The binder covers a surface of a bacterial BrnT family toxin where a β-strand and its flanking loops lie beside the C-terminal helix and the end of the chain. It is a 118-residue nanobody, and both chains are numbered sequentially rather than by an antibody scheme. Every structure and binding outcome here comes from computation, not experiment.

Target sequence: MSAFEYDEAKSQANLEKHGISFSDAQAIWADPDALEVQARSEDEPRFLVIGMIGQKHWSAVVTYRGTITRLISVRRSRKSEVYLYES

Starting nanobody: QVQLVETGGGLVQPGGSLKLSCAASGSTSRLSIMGWYRQAPGKQRELVATMTIRGRIMSEDSVKGRFTISRDNAKNTVYLQMNSLKPEDTAVYYCNAAVRGRRLEEYWGQGTQVTVSS

Here is the predicted structure of the unmutated complex.
Amino acid sequence: MSAFEYDEAKSQANLEKHGISFSDAQAIWADPDALEVQARSEDEPRFLVIGMIGQKHWSAVVTYRGTITRLISVRRSRKSEVYLYES
Amino acid sequence: QVQLVETGGGLVQPGGSLKLSCAASGSTSRLSIMGWYRQAPGKQRELVATMTIRGRIMSEDSVKGRFTISRDNAKNTVYLQMNSLKPEDTAVYYCNAAVRGRRLEEYWGQGTQVTVSS
Repeated sequence: MSAFEYDEAKSQANLEKHGISFSDAQAIWADPDALEVQARSEDEPRFLVIGMIGQKHWSAVVTYRGTITRLISVRRSRKSEVYLYES
Repeated sequence: QVQLVETGGGLVQPGGSLKLSCAASGSTSRLSIMGWYRQAPGKQRELVATMTIRGRIMSEDSVKGRFTISRDNAKNTVYLQMNSLKPEDTAVYYCNAAVRGRRLEEYWGQGTQVTVSS
């Protein structure tokens, strides 16, 4: 079972901006076909996790601290990200 | 794991054509995306075209209409037909392939030189 962490204020801001809280976004990890790709970053390595919740594709920016997954942002997937997911 | 072998590069005059081939071998059972990138001297490597195993294509605007990507999934081979070549197409062309798992594992060929000059 994966453990998650995140900034609660950022989760609420993400809900307002993108329509999903980081708590609800954890459902991305229930998708057995979820795809992780490396994202560009200046400091701590970041990854993009692309997965479905219901009929919608979501992309989560995360970083890892040991076995803990830190959620940074979550939004609807772009066409290029869906392209990778469906590949 | 996966080895990529490119062929078909060379010297060609402006307006000419070339066809590049790239065959994948090794652990190819989950091979998903194959395609081509290019790198001109002093520039960053850039996307030319990719194709998913289902035939979906993504390509750079500057090559649309001139370059055609195709794929033979039974041979794990991707092709790039390059027509109406211009001097600015001069670059090393790299085959790229991804194997689908929890992550896309990328593999790169050694590159093949394409030179378009009078």

At the outset, CDR1 meets the target's terminal Ser87, CDR2 lies along the helix around target Tyr83, and CDR3 reaches the strand at target Leu35 and Glu36. Each mutant is made from and compared with the template, the best design so far. All swaps are in the nanobody.

The first mutant combines Leu31Ile in CDR1 with Arg100Lys in CDR3. Leu31 has no lasting contact, while Arg100 rests on target Leu35 and hydrogen-bonds to the backbone of target Asp33 and Tyr85. The mutant is predicted to bind much more tightly and becomes the template. Lys100 trades the bond to target Asp33 for one to the Ser87 backbone. Binder Leu104 gains backbone pairing with target Glu36 and packing on Val37, while binder Ser32 loosens from target Ser87. A closer fit along the strand may explain the gain, but neither swap is tested alone.

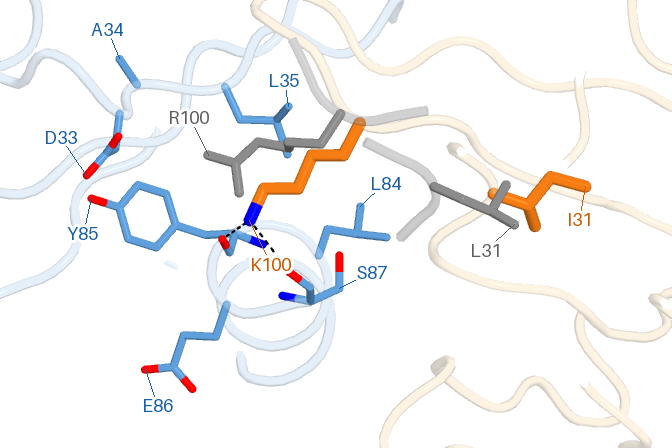
Arg100Lys and Leu31Ile are shown with target Asp33, Leu35, Tyr85 and Ser87, with old side chains in gray, new ones in orange and target residues in blue. These views use one predicted model apiece and draw its polar contacts as dashes; a bond that most other predictions lack is treated as absent in the text.

Arg56Lys comes next, with Leu104Tyr. In CDR2, Arg56 forms a salt bridge with target Glu86 and bonds through its backbone to Tyr83; Leu104 lies against target Val37 and Leu84. This pair is expected to hurt badly and is dropped. Both new residues keep those interactions, but Tyr104 also reaches target Leu35, which binder Lys100 no longer packs against. The larger ring may crowd its neighbour.

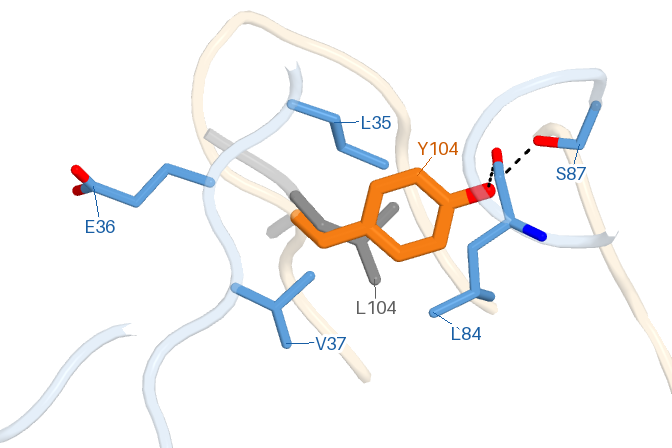
Leu104Tyr is shown beside target Leu35, Glu36, Val37 and Leu84.

Ile57Ala and Arg103Lys alter a CDR2 residue that grazes target Tyr83 and a CDR3 arginine that lies on target Phe47 and Glu36, forming a salt bridge with the latter. The result is a far poorer predicted binder, so the template stands. No reliable binding geometry emerges. Lysine keeps the charge but lacks the flat guanidinium group, which may suit a site offering both a carboxylate and an aromatic ring.

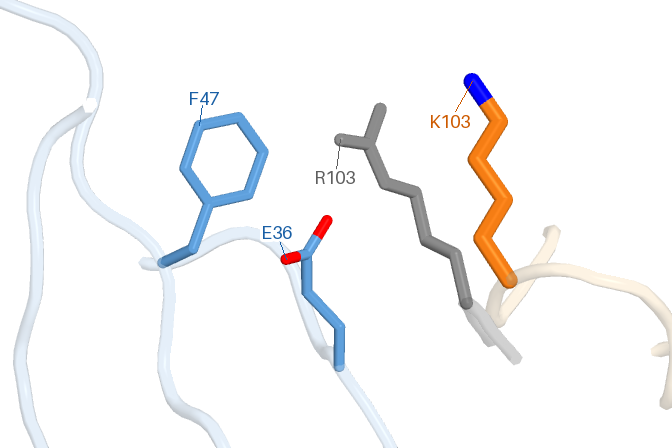
Arg103Lys is overlaid on the template's pose near target Glu36 and Phe47.

Another mutant joins Met58Ile to Arg103Trp. Met58 in CDR2 covers target Ser80 and Tyr83, and Arg103 spans target Glu36 and Phe47. Predicted binding is much weaker, and neither swap is kept. The nanobody cannot be placed with confidence, so loss of the salt bridge and β-branching against the helix are only possible causes.

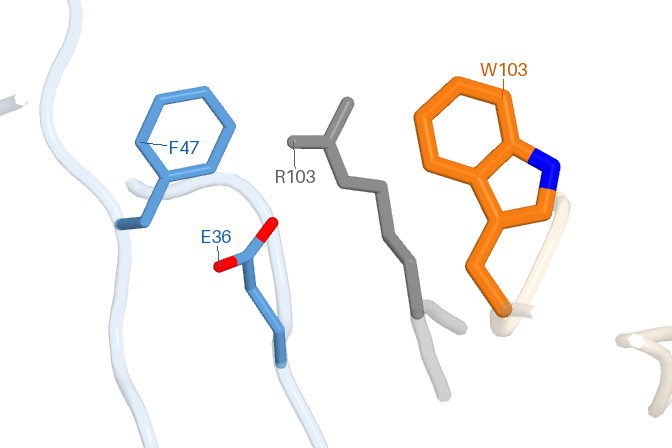
Arg103Trp is superimposed on the template's pose, with target Glu36 and Phe47.

Arg54Lys changes a CDR2 residue at the fringe of target Glu86, while Lys100Arg replaces the lysine bonded to the backbone of target Tyr85 and Ser87. Predicted binding is about the same, and the template stays. Lys54 bonds to the target Glu86 backbone, Arg100 resumes its original contacts, and binder Ser32 returns to target Ser87. Arginine is thus tolerated in this setting, which cautions against crediting the earlier gain to Lys100 alone.

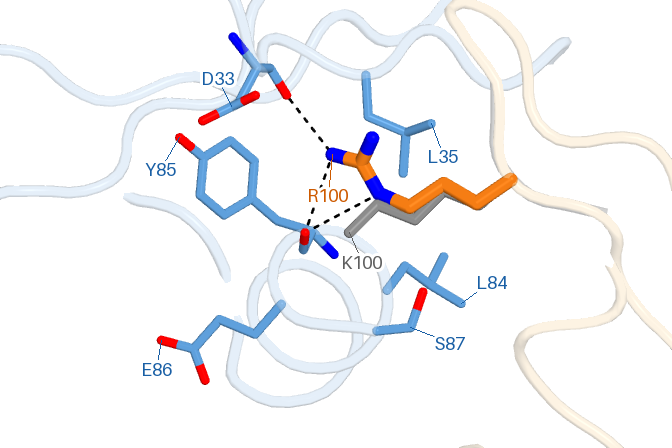
Lys100Arg is shown among target Asp33, Leu35, Tyr85 and Ser87.

Ser32Pro is paired with Arg102Tyr. Ser32 only brushes target Ser87, whereas Arg102 in CDR3 holds target Glu36 by both backbone pairing and a salt bridge. The mutant is predicted to bind far more weakly and is set aside. Its placement is uncertain; proline may distort CDR1, or tyrosine may be a poor partner for the acidic strand.

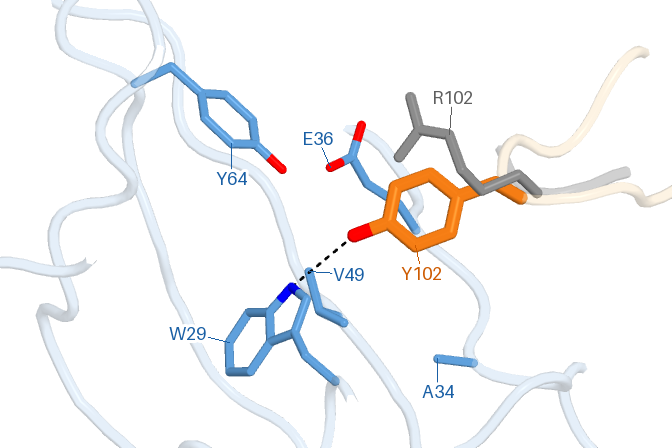
Arg102Tyr is shown with target Trp29, Ala34, Glu36, Val49 and Tyr64.

Thr52Asp and Arg102Lys replace a CDR2 threonine that sits against target Tyr83 and Ser87, and the same arginine at target Glu36. This is a better predicted binder, and both swaps enter the template. Asp52 stays against target Ser87 and bonds through its backbone to Tyr83. Lys102 keeps the backbone pairing without the salt bridge, and binder Lys100 adds a bond to the target Leu84 backbone. The bridge from position 102 appears dispensable, and added hydrogen bonding to the helix may account for the gain.

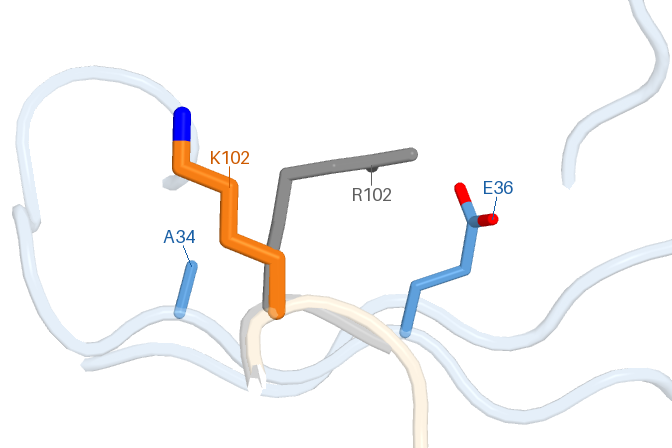
Arg102Lys is shown next to target Ala34 and Glu36.

Ile33Val shortens a CDR1 side chain touching target Ser87, and Asp52Ile replaces the aspartate at target Tyr83 and Ser87. Together they are expected to hurt greatly, leaving the template unchanged. No dependable complex is obtained. A branched hydrocarbon at position 52 may be ill suited to the polar end of the target chain, though the smaller residue 33 could also contribute.

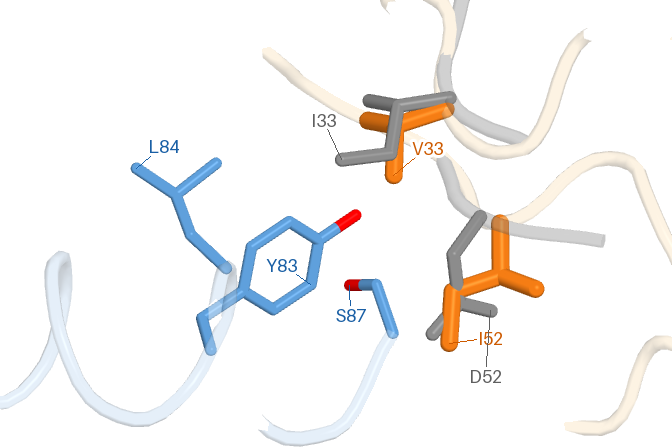
Asp52Ile and Ile33Val are laid onto the template's pose near target Tyr83, Leu84 and Ser87.

Thr50Ala and Met58Leu both face the helix from CDR2. Thr50 hydrogen-bonds to target Tyr83 through backbone and side chain, and Met58 now touches target Lys79, Ser80 and Tyr83. The mutant is predicted to bind more tightly and takes over as the template. Ala50 keeps the backbone bond and packs against target Tyr83, Leu58 covers target Ser80 and Tyr83, and binder Lys102 gains a bond to the target Pro32 backbone. Compact nonpolar packing around the tyrosine seems to outweigh the lost hydroxyl bond.

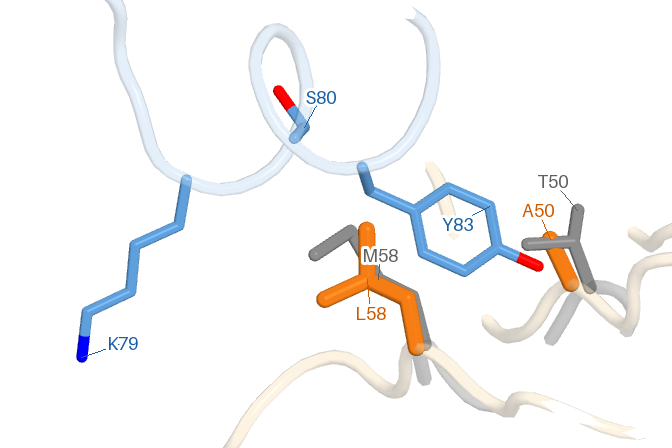
Met58Leu and Thr50Ala are shown with target Lys79, Ser80 and Tyr83.

Ile33Gln is tested with Gly101Arg. Ile33 at this stage contacts target Tyr83 and Ser87, while Gly101 in CDR3 skims target Leu35. A much poorer predicted binder results and is discarded. The nanobody docks differently, with Gln33 making no persistent contact and Arg101 just reaching target Ser87. Lost nonpolar packing or added bulk in CDR3 could drive the shift.

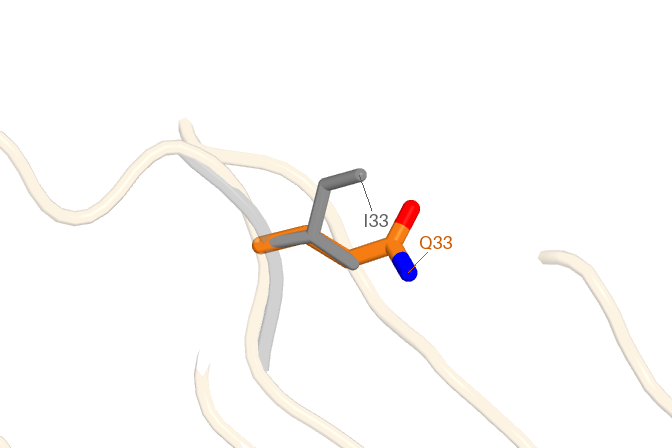
Ile33Gln is shown with the template laid onto the mutant's pose, with no target residue near enough to draw.

Leu58Ile and Arg103His revisit the leucine on target Ser80 and Tyr83 and the arginine on target Glu36 and Phe47. The mutant is predicted to bind more weakly and is not retained. Ile58 keeps its helix contacts and adds target Lys79. His103 hydrogen-bonds to target Glu36 but loses both the salt bridge and the Phe47 contact, making it the likelier cause.

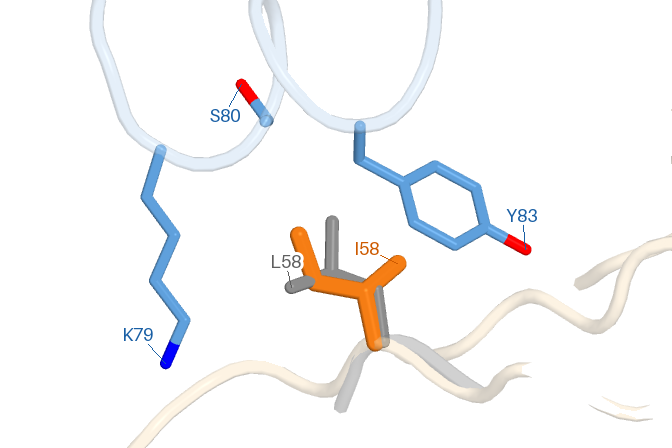
Leu58Ile is shown against target Lys79, Ser80 and Tyr83.

Lys100Arg and Leu104Gly both fall in CDR3. Lys100 bonds to the backbone of target Leu84, Tyr85 and Ser87; Leu104 pairs with target Glu36 and rests on Val37 and Leu84. Predicted binding weakens sharply, so the template holds. No trustworthy pose is available, but glycine plausibly removes a hydrophobic link between strand and helix and makes the loop more flexible.

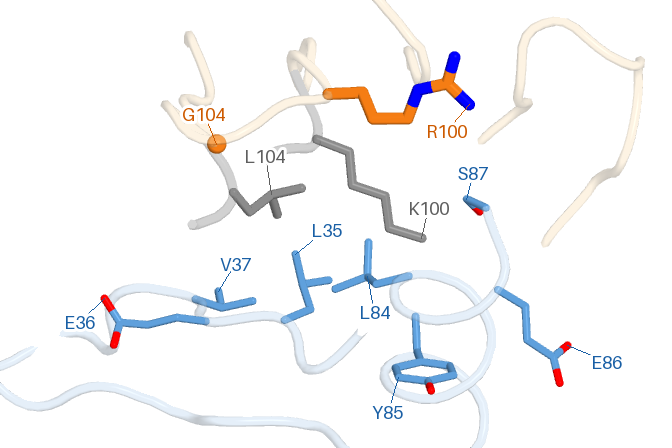
Lys100Arg and Leu104Gly are overlaid on the template's pose, with target Leu35 to Val37 and Leu84 to Ser87.

Asp52Asn and Gly101Asn replace the aspartate, now hydrogen-bonded to target Tyr83 and Ser87, and the glycine at the edge of target Leu35. The swaps are expected to make little difference and are not carried forward. Asn52 preserves both bonds, Asn101 remains peripheral, and binder Ile33 picks up target Leu84. Hydrogen bonding at position 52 therefore seems more important than negative charge.

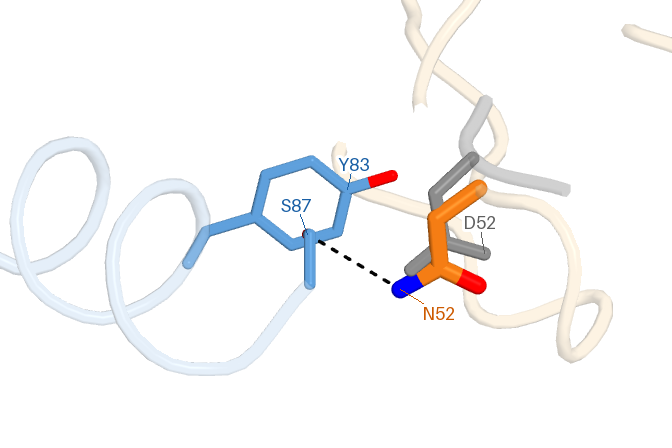
Asp52Asn is shown beside target Tyr83 and Ser87.

Arg56Tyr and Arg103Trp put aromatic rings in place of the arginines paired with target Glu86 and Glu36, respectively. This mutant is a far poorer predicted binder, and the template remains. Both salt bridges vanish: Tyr56 retains only its backbone bond to target Tyr83, and Trp103 touches target Glu36 but not Phe47. Binder Lys102 also releases target Pro32. The loss of charge pairing is a likely explanation.

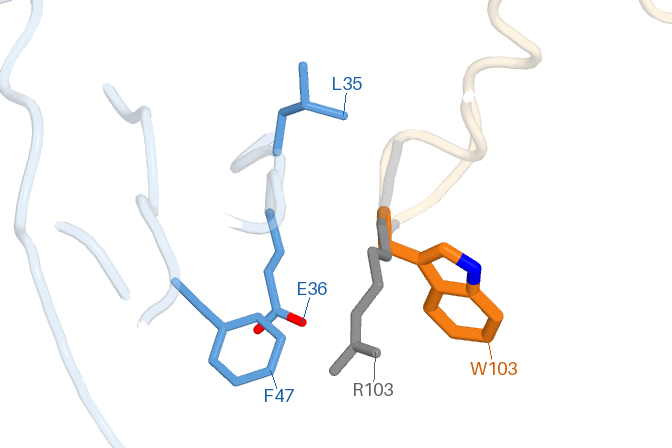
Arg103Trp is shown with target Leu35, Glu36 and Phe47.

Asp52Ser and Lys100Arg change residues that both hydrogen-bond to target Ser87. The combination is expected to hurt substantially and is not adopted. Ser52 keeps only the backbone bond to target Tyr83, Arg100 turns back to target Asp33 while holding Tyr85, and binder Lys102 loses its bond to target Pro32. Since Arg100 is tolerated in an earlier mutant, the cost may come from both positions letting go of the chain end at once.

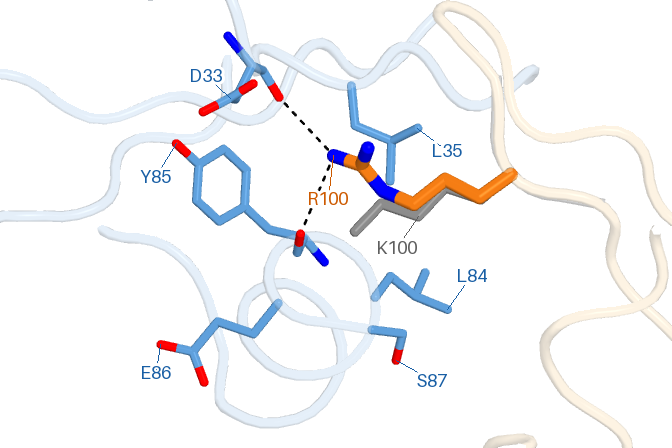
Lys100Arg is shown near target Asp33, Leu35 and Leu84 to Ser87.

Ile33Met accompanies Arg54Lys. Ile33 lies on target Tyr83 and Ser87, and Arg54 makes glancing contact with target Glu86. The mutant is predicted to bind much more weakly, and the template is kept. Met33 touches only target Tyr83, Lys54 has no stable partner, and the bonds from binder Asp52 to target Ser87 and binder Lys102 to target Pro32 disappear. Isoleucine's branched shape may help seat the target's terminus.

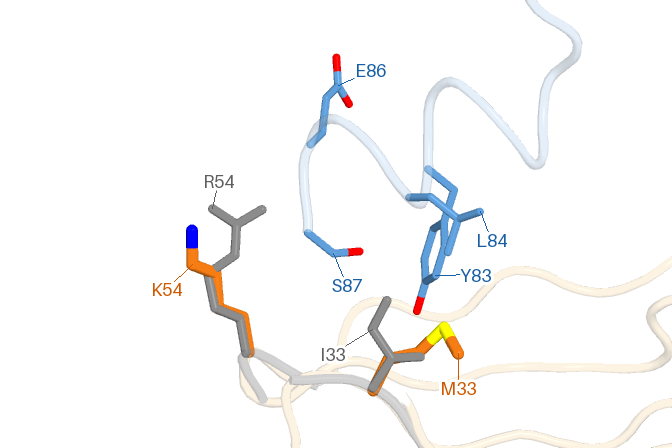
Ile33Met and Arg54Lys are shown with target Tyr83, Leu84, Glu86 and Ser87.

The best design overall carries Leu31Ile, Thr50Ala, Thr52Asp, Met58Leu, Arg100Lys and Arg102Lys. It is predicted to bind far more tightly than the starting nanobody, and its interface is modelled with confidence.

Final nanobody: QVQLVETGGGLVQPGGSLKLSCAASGSTSRISIMGWYRQAPGKQRELVAAMDIRGRILSEDSVKGRFTISRDNAKNTVYLQMNSLKPEDTAVYYCNAAVKGKRLEEYWGQGTQVTVSS

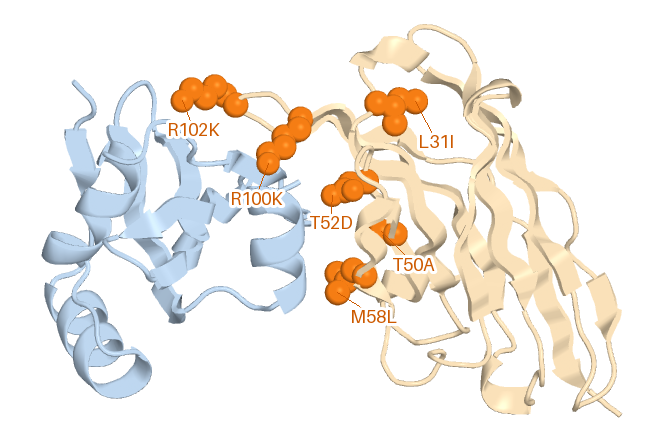
The whole final complex is shown with the target in pale blue, the binder in pale orange and side chains that differ from the start as orange spheres.

The predictions favor a binder that holds the target's strand and C-terminal helix together. On the strand, binder positions 102 and 104 pair with the backbone of target Glu36. Lysine suffices at 102, arginine at 103 engages target Glu36 and Phe47, and leucine at 104 connects target Val37 and Leu84. On the helix, nonpolar binder Ala50 and Leu58 suit target Tyr83, and a positive residue at 56 complements target Glu86. Target Ser87 is best served by binder Ile33, aspartate or asparagine at 52, and Lys100 bonding to the exposed backbone.

Because the swaps come in pairs, individual preferences remain inferences. With that limit, the predictions argue against replacing binder Ile33 or Arg103, putting aromatics at 56 or 102, using tyrosine or glycine at 104, or placing isoleucine or serine at 52.